# Designing a minibinder for a Clostridium N-acetylmuramoyl-L-alanine amidase family protein

Target sequence: MNDGYSHWIKDARGWWLRYSDGTWPMGNTGAFHWEKVNGRWWAFGAEGYLSTGWIYDTLYQGWFYMDENQGMLTGWQFINGKWYYLNSNQDGSAGIMYSKRRTPDGWYVKEDGSWDEEAGR

Starting binder, 63 residues: EISKLVFMQFNSKGYLDENGEIKREGYLILEYKDGDKDRVKKIYVPSDESTEEIRKKIKEALQ

In silico complex, binder last:
Amino acid sequence: MNDGYSHWIKDARGWWLRYSDGTWPMGNTGAFHWEKVNGRWWAFGAEGYLSTGWIYDTLYQGWFYMDENQGMLTGWQFINGKWYYLNSNQDGSAGIMYSKRRTPDGWYVKEDGSWDEEAGR
Amino acid sequence: EISKLVFMQFNSKGYLDENGEIKREGYLILEYKDGDKDRVKKIYVPSDESTEEIRKKIKEALQ
Repeated sequence: MNDGYSHWIKDARGWWLRYSDGTWPMGNTGAFHWEKVNGRWWAFGAEGYLSTGWIYDTLYQGWFYMDENQGMLTGWQFINGKWYYLNSNQDGSAGIMYSKRRTPDGWYVKEDGSWDEEAGR
Repeated sequence: EISKLVFMQFNSKGYLDENGEIKREGYLILEYKDGDKDRVKKIYVPSDESTEEIRKKIKEALQ
């Protein structure tokens, strides 16, 4: 029943949520409102719309990839022709793209987050 | 020195004030480890607070 306090709305600019009290998720410049709906995380930007694609959140100081249907992605993901590792630990950094470091399974990702095929393990 | 942040959720809502102007306000929900203990803290974030000020609040909360 608590999940019935919000209502998804699609308009010409995208998806947003409306709460029963007339308020809505609305982030700040560089910081997103994060909401968990049906077990998935969703990010809403400064204009109140659901974010999709790559976003940078200044509070987490990291990149996330937001799928329109699945929300925040985690683990290895193939995005625009390149592999990226999005933190899969269930901790405060879940979803954050690994950059300039080795992943937990030993592969190296470059500064832009893409898998460094030549570095190997 | 600084407690390990385990989870953070920025909950920021828009609303219309009495003049019909859009305002926002919110909270941070922080879950962190304080030594071996799991702790939860909720920090108020006023509508005009910059992300830099919010990050300072996070850092202070984790001390």

All structures and outcomes here are computed, not measured, with each mutation's effect drawn from comparing predicted interfaces.

## Mutant 1: p.Thr51Val

Problem. The starting binder is the working design. Its Thr51, in the first helix, rests against target Gly30 and Ala31. Can I order p.Thr51Val without expecting to lose binding?

Solution. No, predicted binding drops, so Thr51 stays. Valine touches target Gly30 and Thr58. It resembles threonine in shape but has no hydroxyl, which suggests that this site prefers a polar group.

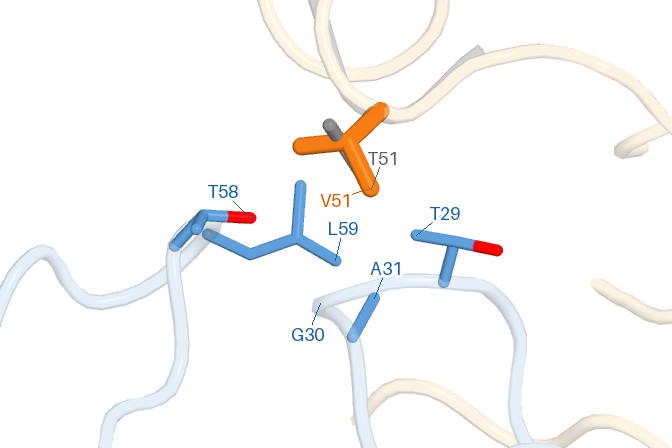
The site of p.Thr51Val near target Gly30, Ala31 and Thr58, with the old side chain gray, the new one orange and target residues blue. Dashes in these pictures mark polar contacts in a single prediction; only those that persist from model to model count as bonds in the text.

## Mutant 2: p.Ile22Val

Problem. Binder Ile22, in the third strand, lies against target Trp24 and Met26. Does p.Ile22Val weaken or strengthen the modelled association?

Solution. It does neither, and Ile22 is retained. Valine reaches the same hydrophobic partners, so isoleucine's extra carbon seems dispensable.

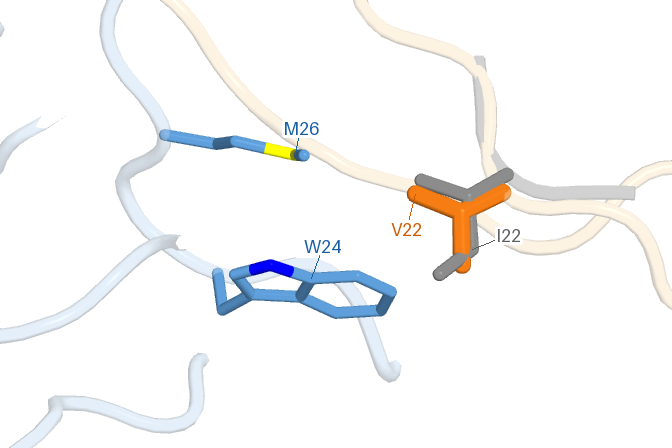
The site of p.Ile22Val beside target Trp24 and Met26.

## Mutant 3: p.Met8Leu

Problem. Binder Met8, in the first strand, contacts target Leu59 and Tyr60, and its backbone hydrogen-bonds to Tyr60. Is p.Met8Leu expected to increase affinity?

Solution. No; little change is expected, and Met8 stays. Leucine preserves these contacts, probably because it is similarly sized and nonpolar. Small gains elsewhere, including binder Ile58 meeting target Leu59, bring no net benefit.

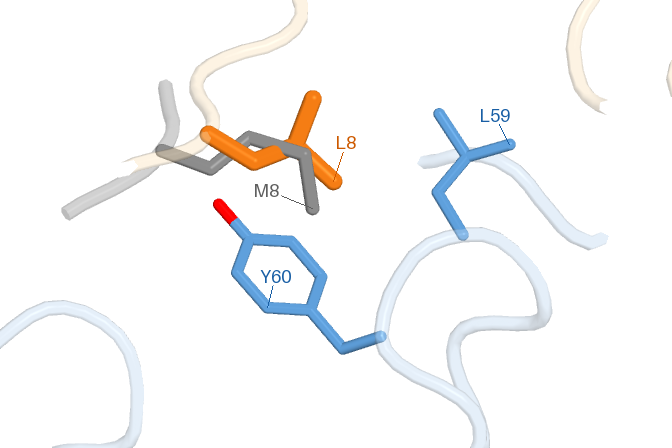
The site of p.Met8Leu beside target Leu59 and Tyr60.

## Mutant 4: p.Arg24Gly

Problem. Binder Arg24, in the third strand, lies along target Met26 and hydrogen-bonds to the Gly27 backbone. Can p.Arg24Gly out-bind the working design in the prediction?

Solution. No, it falls far short and is discarded. The binder can no longer be placed reliably. Glycine removes the side chain that gripped this target loop, and may also loosen the strand.

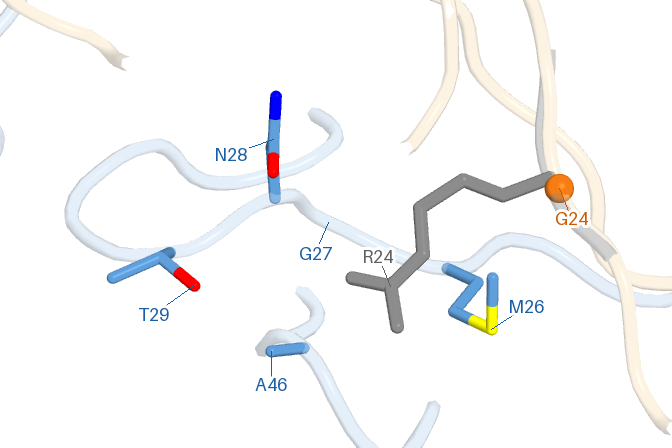
The site of p.Arg24Gly near target Met26, Gly27 and Asn28.

## Mutant 5: p.Asn11Asp

Problem. Binder Asn11, in the loop after the first strand, touches target His33. Does predicted binding survive p.Asn11Asp intact?

Solution. Yes, it holds about level, and Asn11 stays. Aspartate has nearly the same shape and still meets His33, so a negative charge appears tolerable here.

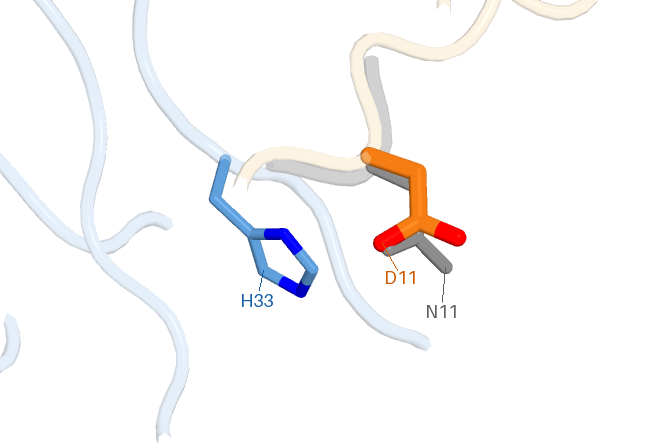
The site of p.Asn11Asp beside target His33.

## Mutant 6: p.Thr51Asn

Problem. Binder Thr51 still sits against target Gly30 and Ala31. Can I order p.Thr51Asn without expecting to lose binding?

Solution. Yes, predicted binding improves, and this becomes the working design. Asparagine hydrogen-bonds to target Asn28 and the Thr29 backbone. Binder Arg24 gains contact with Asn28, while binder Glu49 loses its backbone bond there. An amide can both donate and accept hydrogen bonds, which probably suits this polar loop better than threonine or valine.

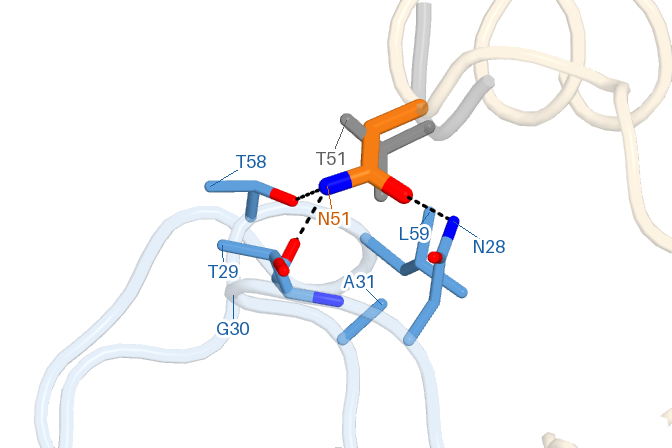
The site of p.Thr51Asn near target Asn28, Thr29, Gly30 and Ala31.

## Mutant 7: p.Met8Arg

Problem. Binder Met8 nestles against target Leu59 and Tyr60. Does p.Met8Arg weaken or strengthen the modelled association?

Solution. It weakens it greatly, so Met8 stays. No trustworthy arrangement of the complex emerges. A long, charged side chain probably fits poorly on a hydrophobic patch that accepts methionine or leucine.

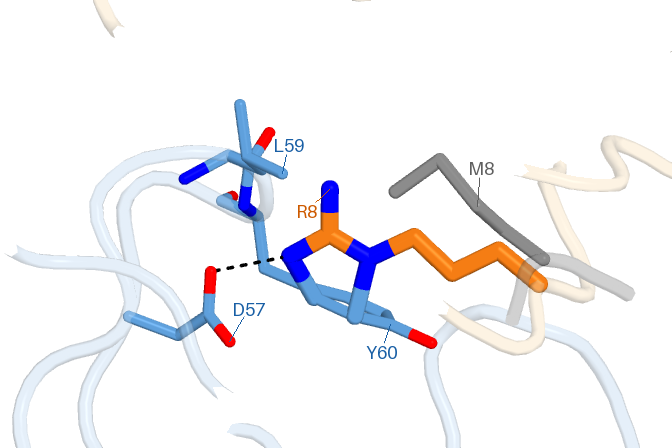
The site of p.Met8Arg near target Asp57, Leu59 and Tyr60.

## Mutant 8: p.Phe7Tyr

Problem. Binder Phe7, in the first strand, leans on target Trp41. Is p.Phe7Tyr expected to increase affinity?

Solution. No; a decrease is expected, and the mutation is dropped. Tyrosine still meets Trp41, so the contacts do not explain the loss. Its hydroxyl may add unwelcome bulk or polarity.

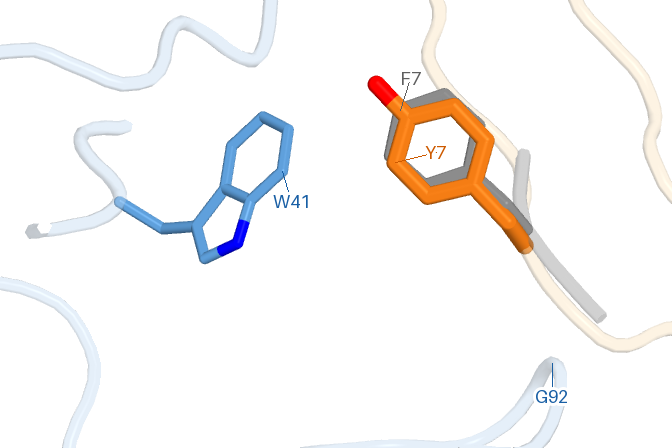
The site of p.Phe7Tyr near target Trp41 and Gly92.

## Mutant 9: p.Gly14Met

Problem. Binder Gly14, in the second strand, forms a backbone-to-backbone hydrogen bond with target Trp24. Can p.Gly14Met out-bind the working design in the prediction?

Solution. No, it falls well short, and Gly14 stays. The binder's position becomes uncertain. The backbones probably approach too closely here to leave room for methionine.

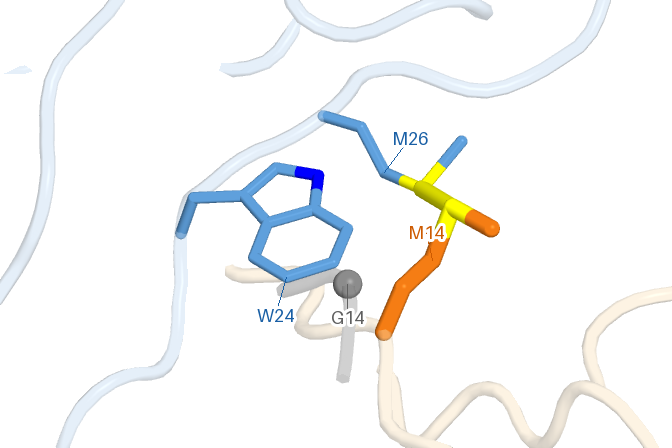
The site of p.Gly14Met beside target Trp24 and Met26.

## Mutant 10: p.Phe7Leu

Problem. Binder Phe7 has target Trp41 as its partner. Does predicted binding survive p.Phe7Leu intact?

Solution. Yes, and it improves, making this the working design. Leucine keeps the Trp41 contact. New hydrogen bonds join the binder backbone at Val6, Phe10 and Ser47 to target Asp91, Tyr60 and Asn28, respectively, although binder Asn51 lets go of target Asn28 and Thr29. A smaller nonpolar side chain may let the strand settle closer, consistent with tyrosine's poorer showing.

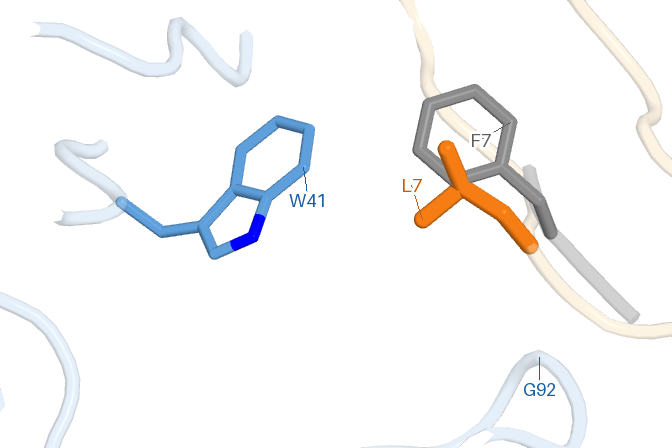
The site of p.Phe7Leu near target Trp41 and Gly92.

## Mutant 11: p.Leu5Trp

Problem. Binder Leu5, just before the first strand, touches target Gly92. Can I order p.Leu5Trp without expecting to lose binding?

Solution. No, predicted binding drops sharply, so Leu5 stays. Tryptophan finds no lasting partner on the target. Despite some new contacts elsewhere, the bonds just gained at binder Val6, Phe10 and Ser47 disappear, suggesting that the large ring unseats the strand.

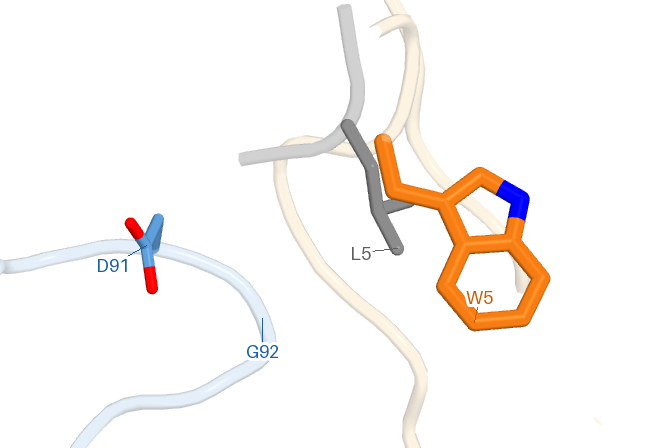
The site of p.Leu5Trp beside target Asp91 and Gly92.

## Mutant 12: p.Lys13Glu

Problem. Binder Lys13, in the second strand, lies across target Tyr19 and Thr23. Does p.Lys13Glu weaken or strengthen the modelled association?

Solution. It weakens it severely, and Lys13 stays. Glutamate keeps Tyr19 but leaves Thr23, instead touching target Met1 and hydrogen-bonding to its backbone. Lysine's longer chain may span the site better, and its positive charge may suit nearby target Asp21.

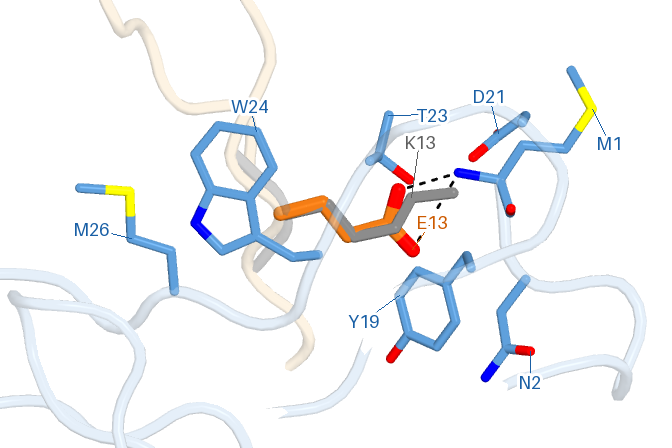
The site of p.Lys13Glu near target Met1, Tyr19, Asp21 and Thr23.

## Mutant 13: p.Asn51Leu

Problem. In the working design, binder Asn51 now hydrogen-bonds to target Thr58 and rests against Thr58 and Leu59. Is p.Asn51Leu expected to increase affinity?

Solution. No; a decrease is expected, so Asn51 stays. Leucine touches the same residues but cannot make the hydrogen bond. As with valine, the loss of polarity is the likely cost.

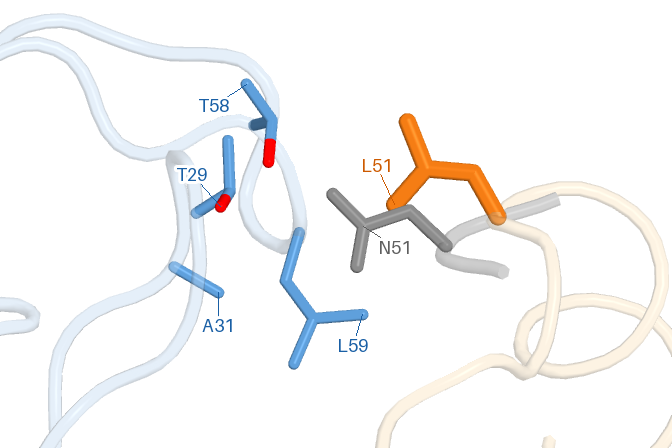
The site of p.Asn51Leu near target Thr58 and Leu59.

## Mutant 14: p.Glu49Pro

Problem. Binder Glu49, in the loop before the first helix, only grazes target Asn28. Can p.Glu49Pro out-bind the working design in the prediction?

Solution. No, it falls far behind and is set aside. The prediction settles on no dependable placement. So faint a contact hardly explains this, but proline may distort the loop that positions the helix.

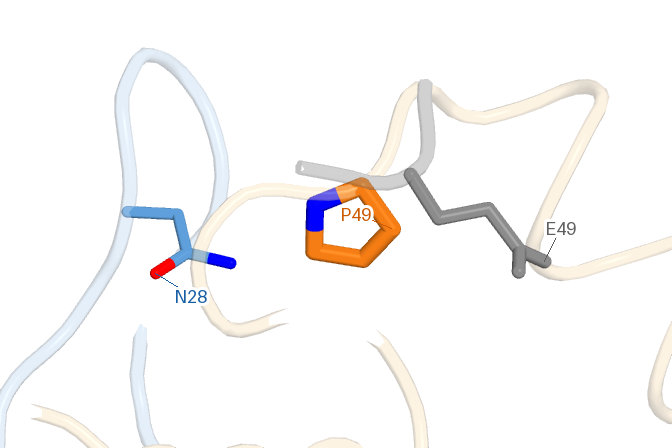
The site of p.Glu49Pro beside target Asn28.

## Mutant 15: p.Ser12Pro

Problem. Binder Ser12, in the loop between the first two strands, hydrogen-bonds through its backbone to target Met26 and His33, and through its hydroxyl to the Met26 backbone. Does predicted binding survive p.Ser12Pro intact?

Solution. Yes, and it improves, giving a new working design. Proline gives up the hydroxyl but keeps the backbone bonds and lays its ring against His33. Binder Asn51 switches its hydrogen bonding from target Thr58 back to Asn28 and Thr29, and binder Arg55 bonds to Thr58, while binder Leu16 and Ser47 lose contacts. Proline probably stiffens the turn in a shape that already fits.

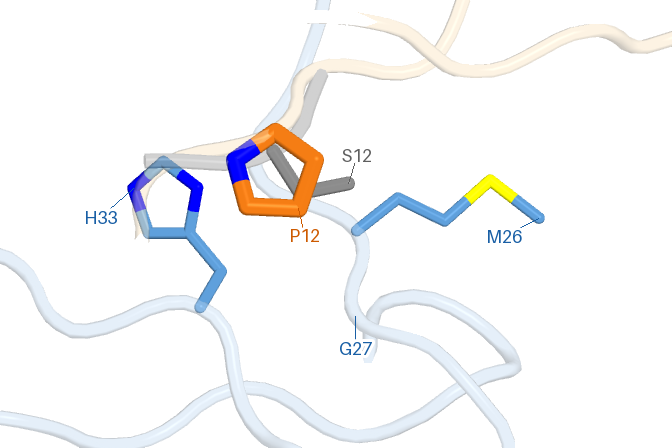
The site of p.Ser12Pro near target Met26, Gly27 and His33.

## Mutant 16: p.Lys13Trp

Problem. Binder Lys13 continues to span target Tyr19 and Thr23. Can I order p.Lys13Trp without expecting to lose binding?

Solution. No, predicted binding falls steeply, and Lys13 stays. Tryptophan touches target Met1 and Thr23 but misses Tyr19, and binder Asn51 and Arg55 lose hold of target Thr58. Like glutamate, it lacks lysine's positive charge and slender reach, and either could matter.

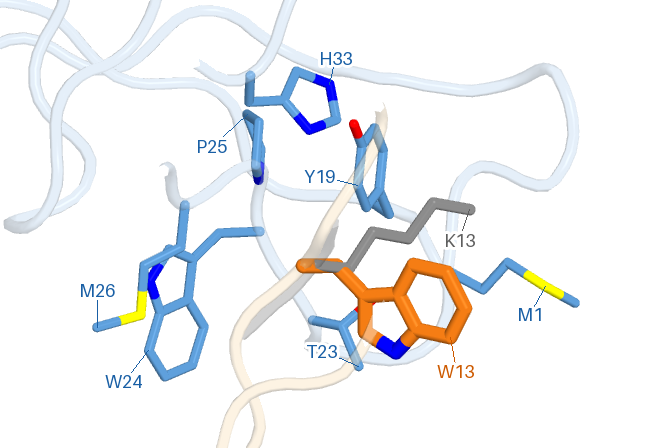
The site of p.Lys13Trp near target Met1, Tyr19 and Thr23.

## Mutant 17: p.Tyr15Met

Problem. Binder Tyr15, in the second strand, just brushes target Thr23 and Trp24. Does p.Tyr15Met weaken or strengthen the modelled association?

Solution. It weakens it greatly, so Tyr15 stays. Methionine is equally peripheral, and local contacts offer no explanation. Farther away, binder Val6 loses its bond to target Asp91 and the bonds to target Thr58 rearrange, hinting that tyrosine supports the binder's own fold.

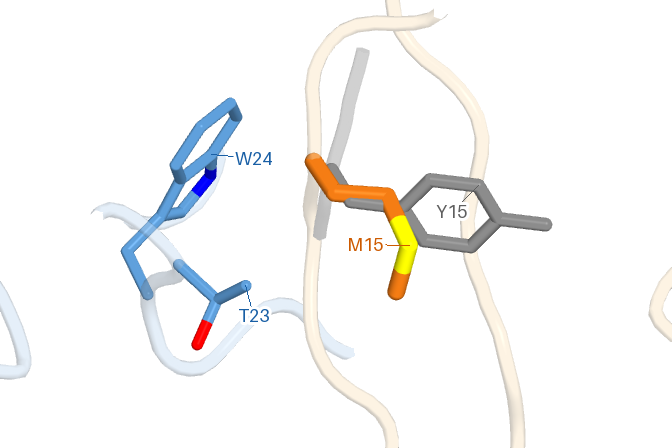
The site of p.Tyr15Met beside target Thr23 and Trp24.

## Mutant 18: p.Met8Tyr

Problem. Binder Met8 now meets target Tyr60 through side-chain contact and a backbone hydrogen bond. Is p.Met8Tyr expected to increase affinity?

Solution. No; a large decrease is expected, and Met8 stays. The way the proteins fit together becomes doubtful. Since leucine is tolerated while arginine and tyrosine are not, the site seems to need a medium-sized nonpolar side chain.

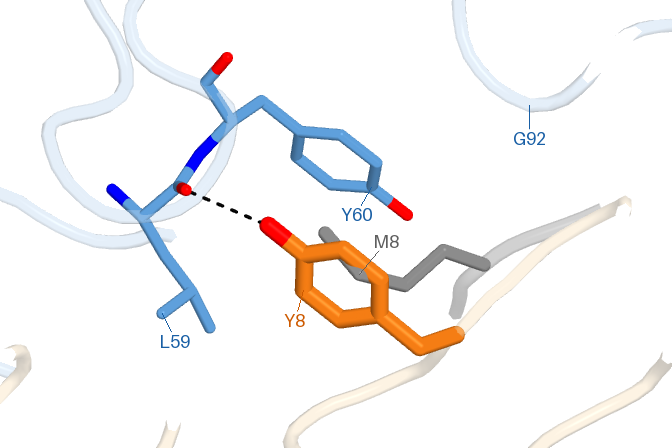
The site of p.Met8Tyr near target Leu59, Tyr60 and Gly92.

## Mutant 19: p.Gln9Ile

Problem. Binder Gln9, in the first strand, lies against target Trp34 and Trp41 and hydrogen-bonds to the Trp34 backbone. Can p.Gln9Ile out-bind the working design in the prediction?

Solution. No, it trails badly, and Gln9 stays. Isoleucine keeps only Trp41. A few contacts appear elsewhere, but binder Val6, Leu7 and Phe10 lose links to target Asp91, Trp41 and Tyr60, respectively. Glutamine's amide probably anchors the strand in a way that a hydrocarbon cannot.

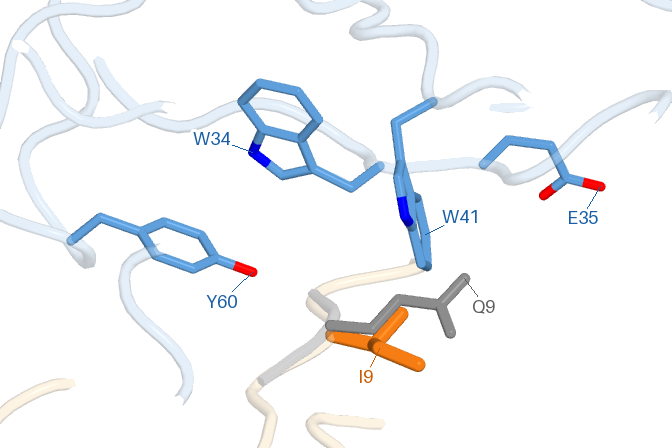
The site of p.Gln9Ile near target Trp34, Trp41 and Tyr60.

## The final design

The best design is mutant 15, which carries p.Phe7Leu/p.Ser12Pro/p.Thr51Asn. Its interface is modelled with confidence, and it is predicted to bind far better than the starting binder.

Final sequence: EISKLVLMQFNPKGYLDENGEIKREGYLILEYKDGDKDRVKKIYVPSDESNEEIRKKIKEALQ

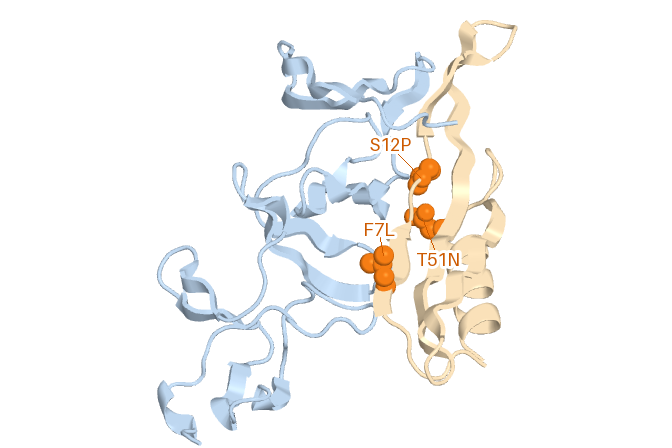
The whole final complex, with the target pale blue, the binder pale orange and the side chains that differ from the start as orange spheres.

## What this target wants from a binder

The predictions favor a closely seated first strand, with backbone hydrogen bonds from binder Val6 to target Asp91 and Gly92, and from binder Phe10 to target Trp34. Along it, they prefer leucine to an aromatic ring at position 7, methionine or leucine at 8, and glutamine at 9 against the target's tryptophans.

In the following turn and strands, they favor proline at 12 against target His33, lysine at 13 across Tyr19 and Thr23, glycine at 14 beside Trp24, and arginine at 24 along Met26 to Asn28. Position 11 accepts asparagine or aspartate, and 22 accepts isoleucine or valine. On the helix, position 51 does best with an amide facing the target's Asn28 loop, while binder Ile54 and Arg55 cover target Leu59.

The predictions argue against added bulk at binder positions 5, 7, 8 and 14, charge at 8, nonpolar replacements at 9 and 51, and giving up Lys13 or Arg24. They also favor keeping binder Tyr15 and avoiding proline at 49, even though both positions make little contact with the target.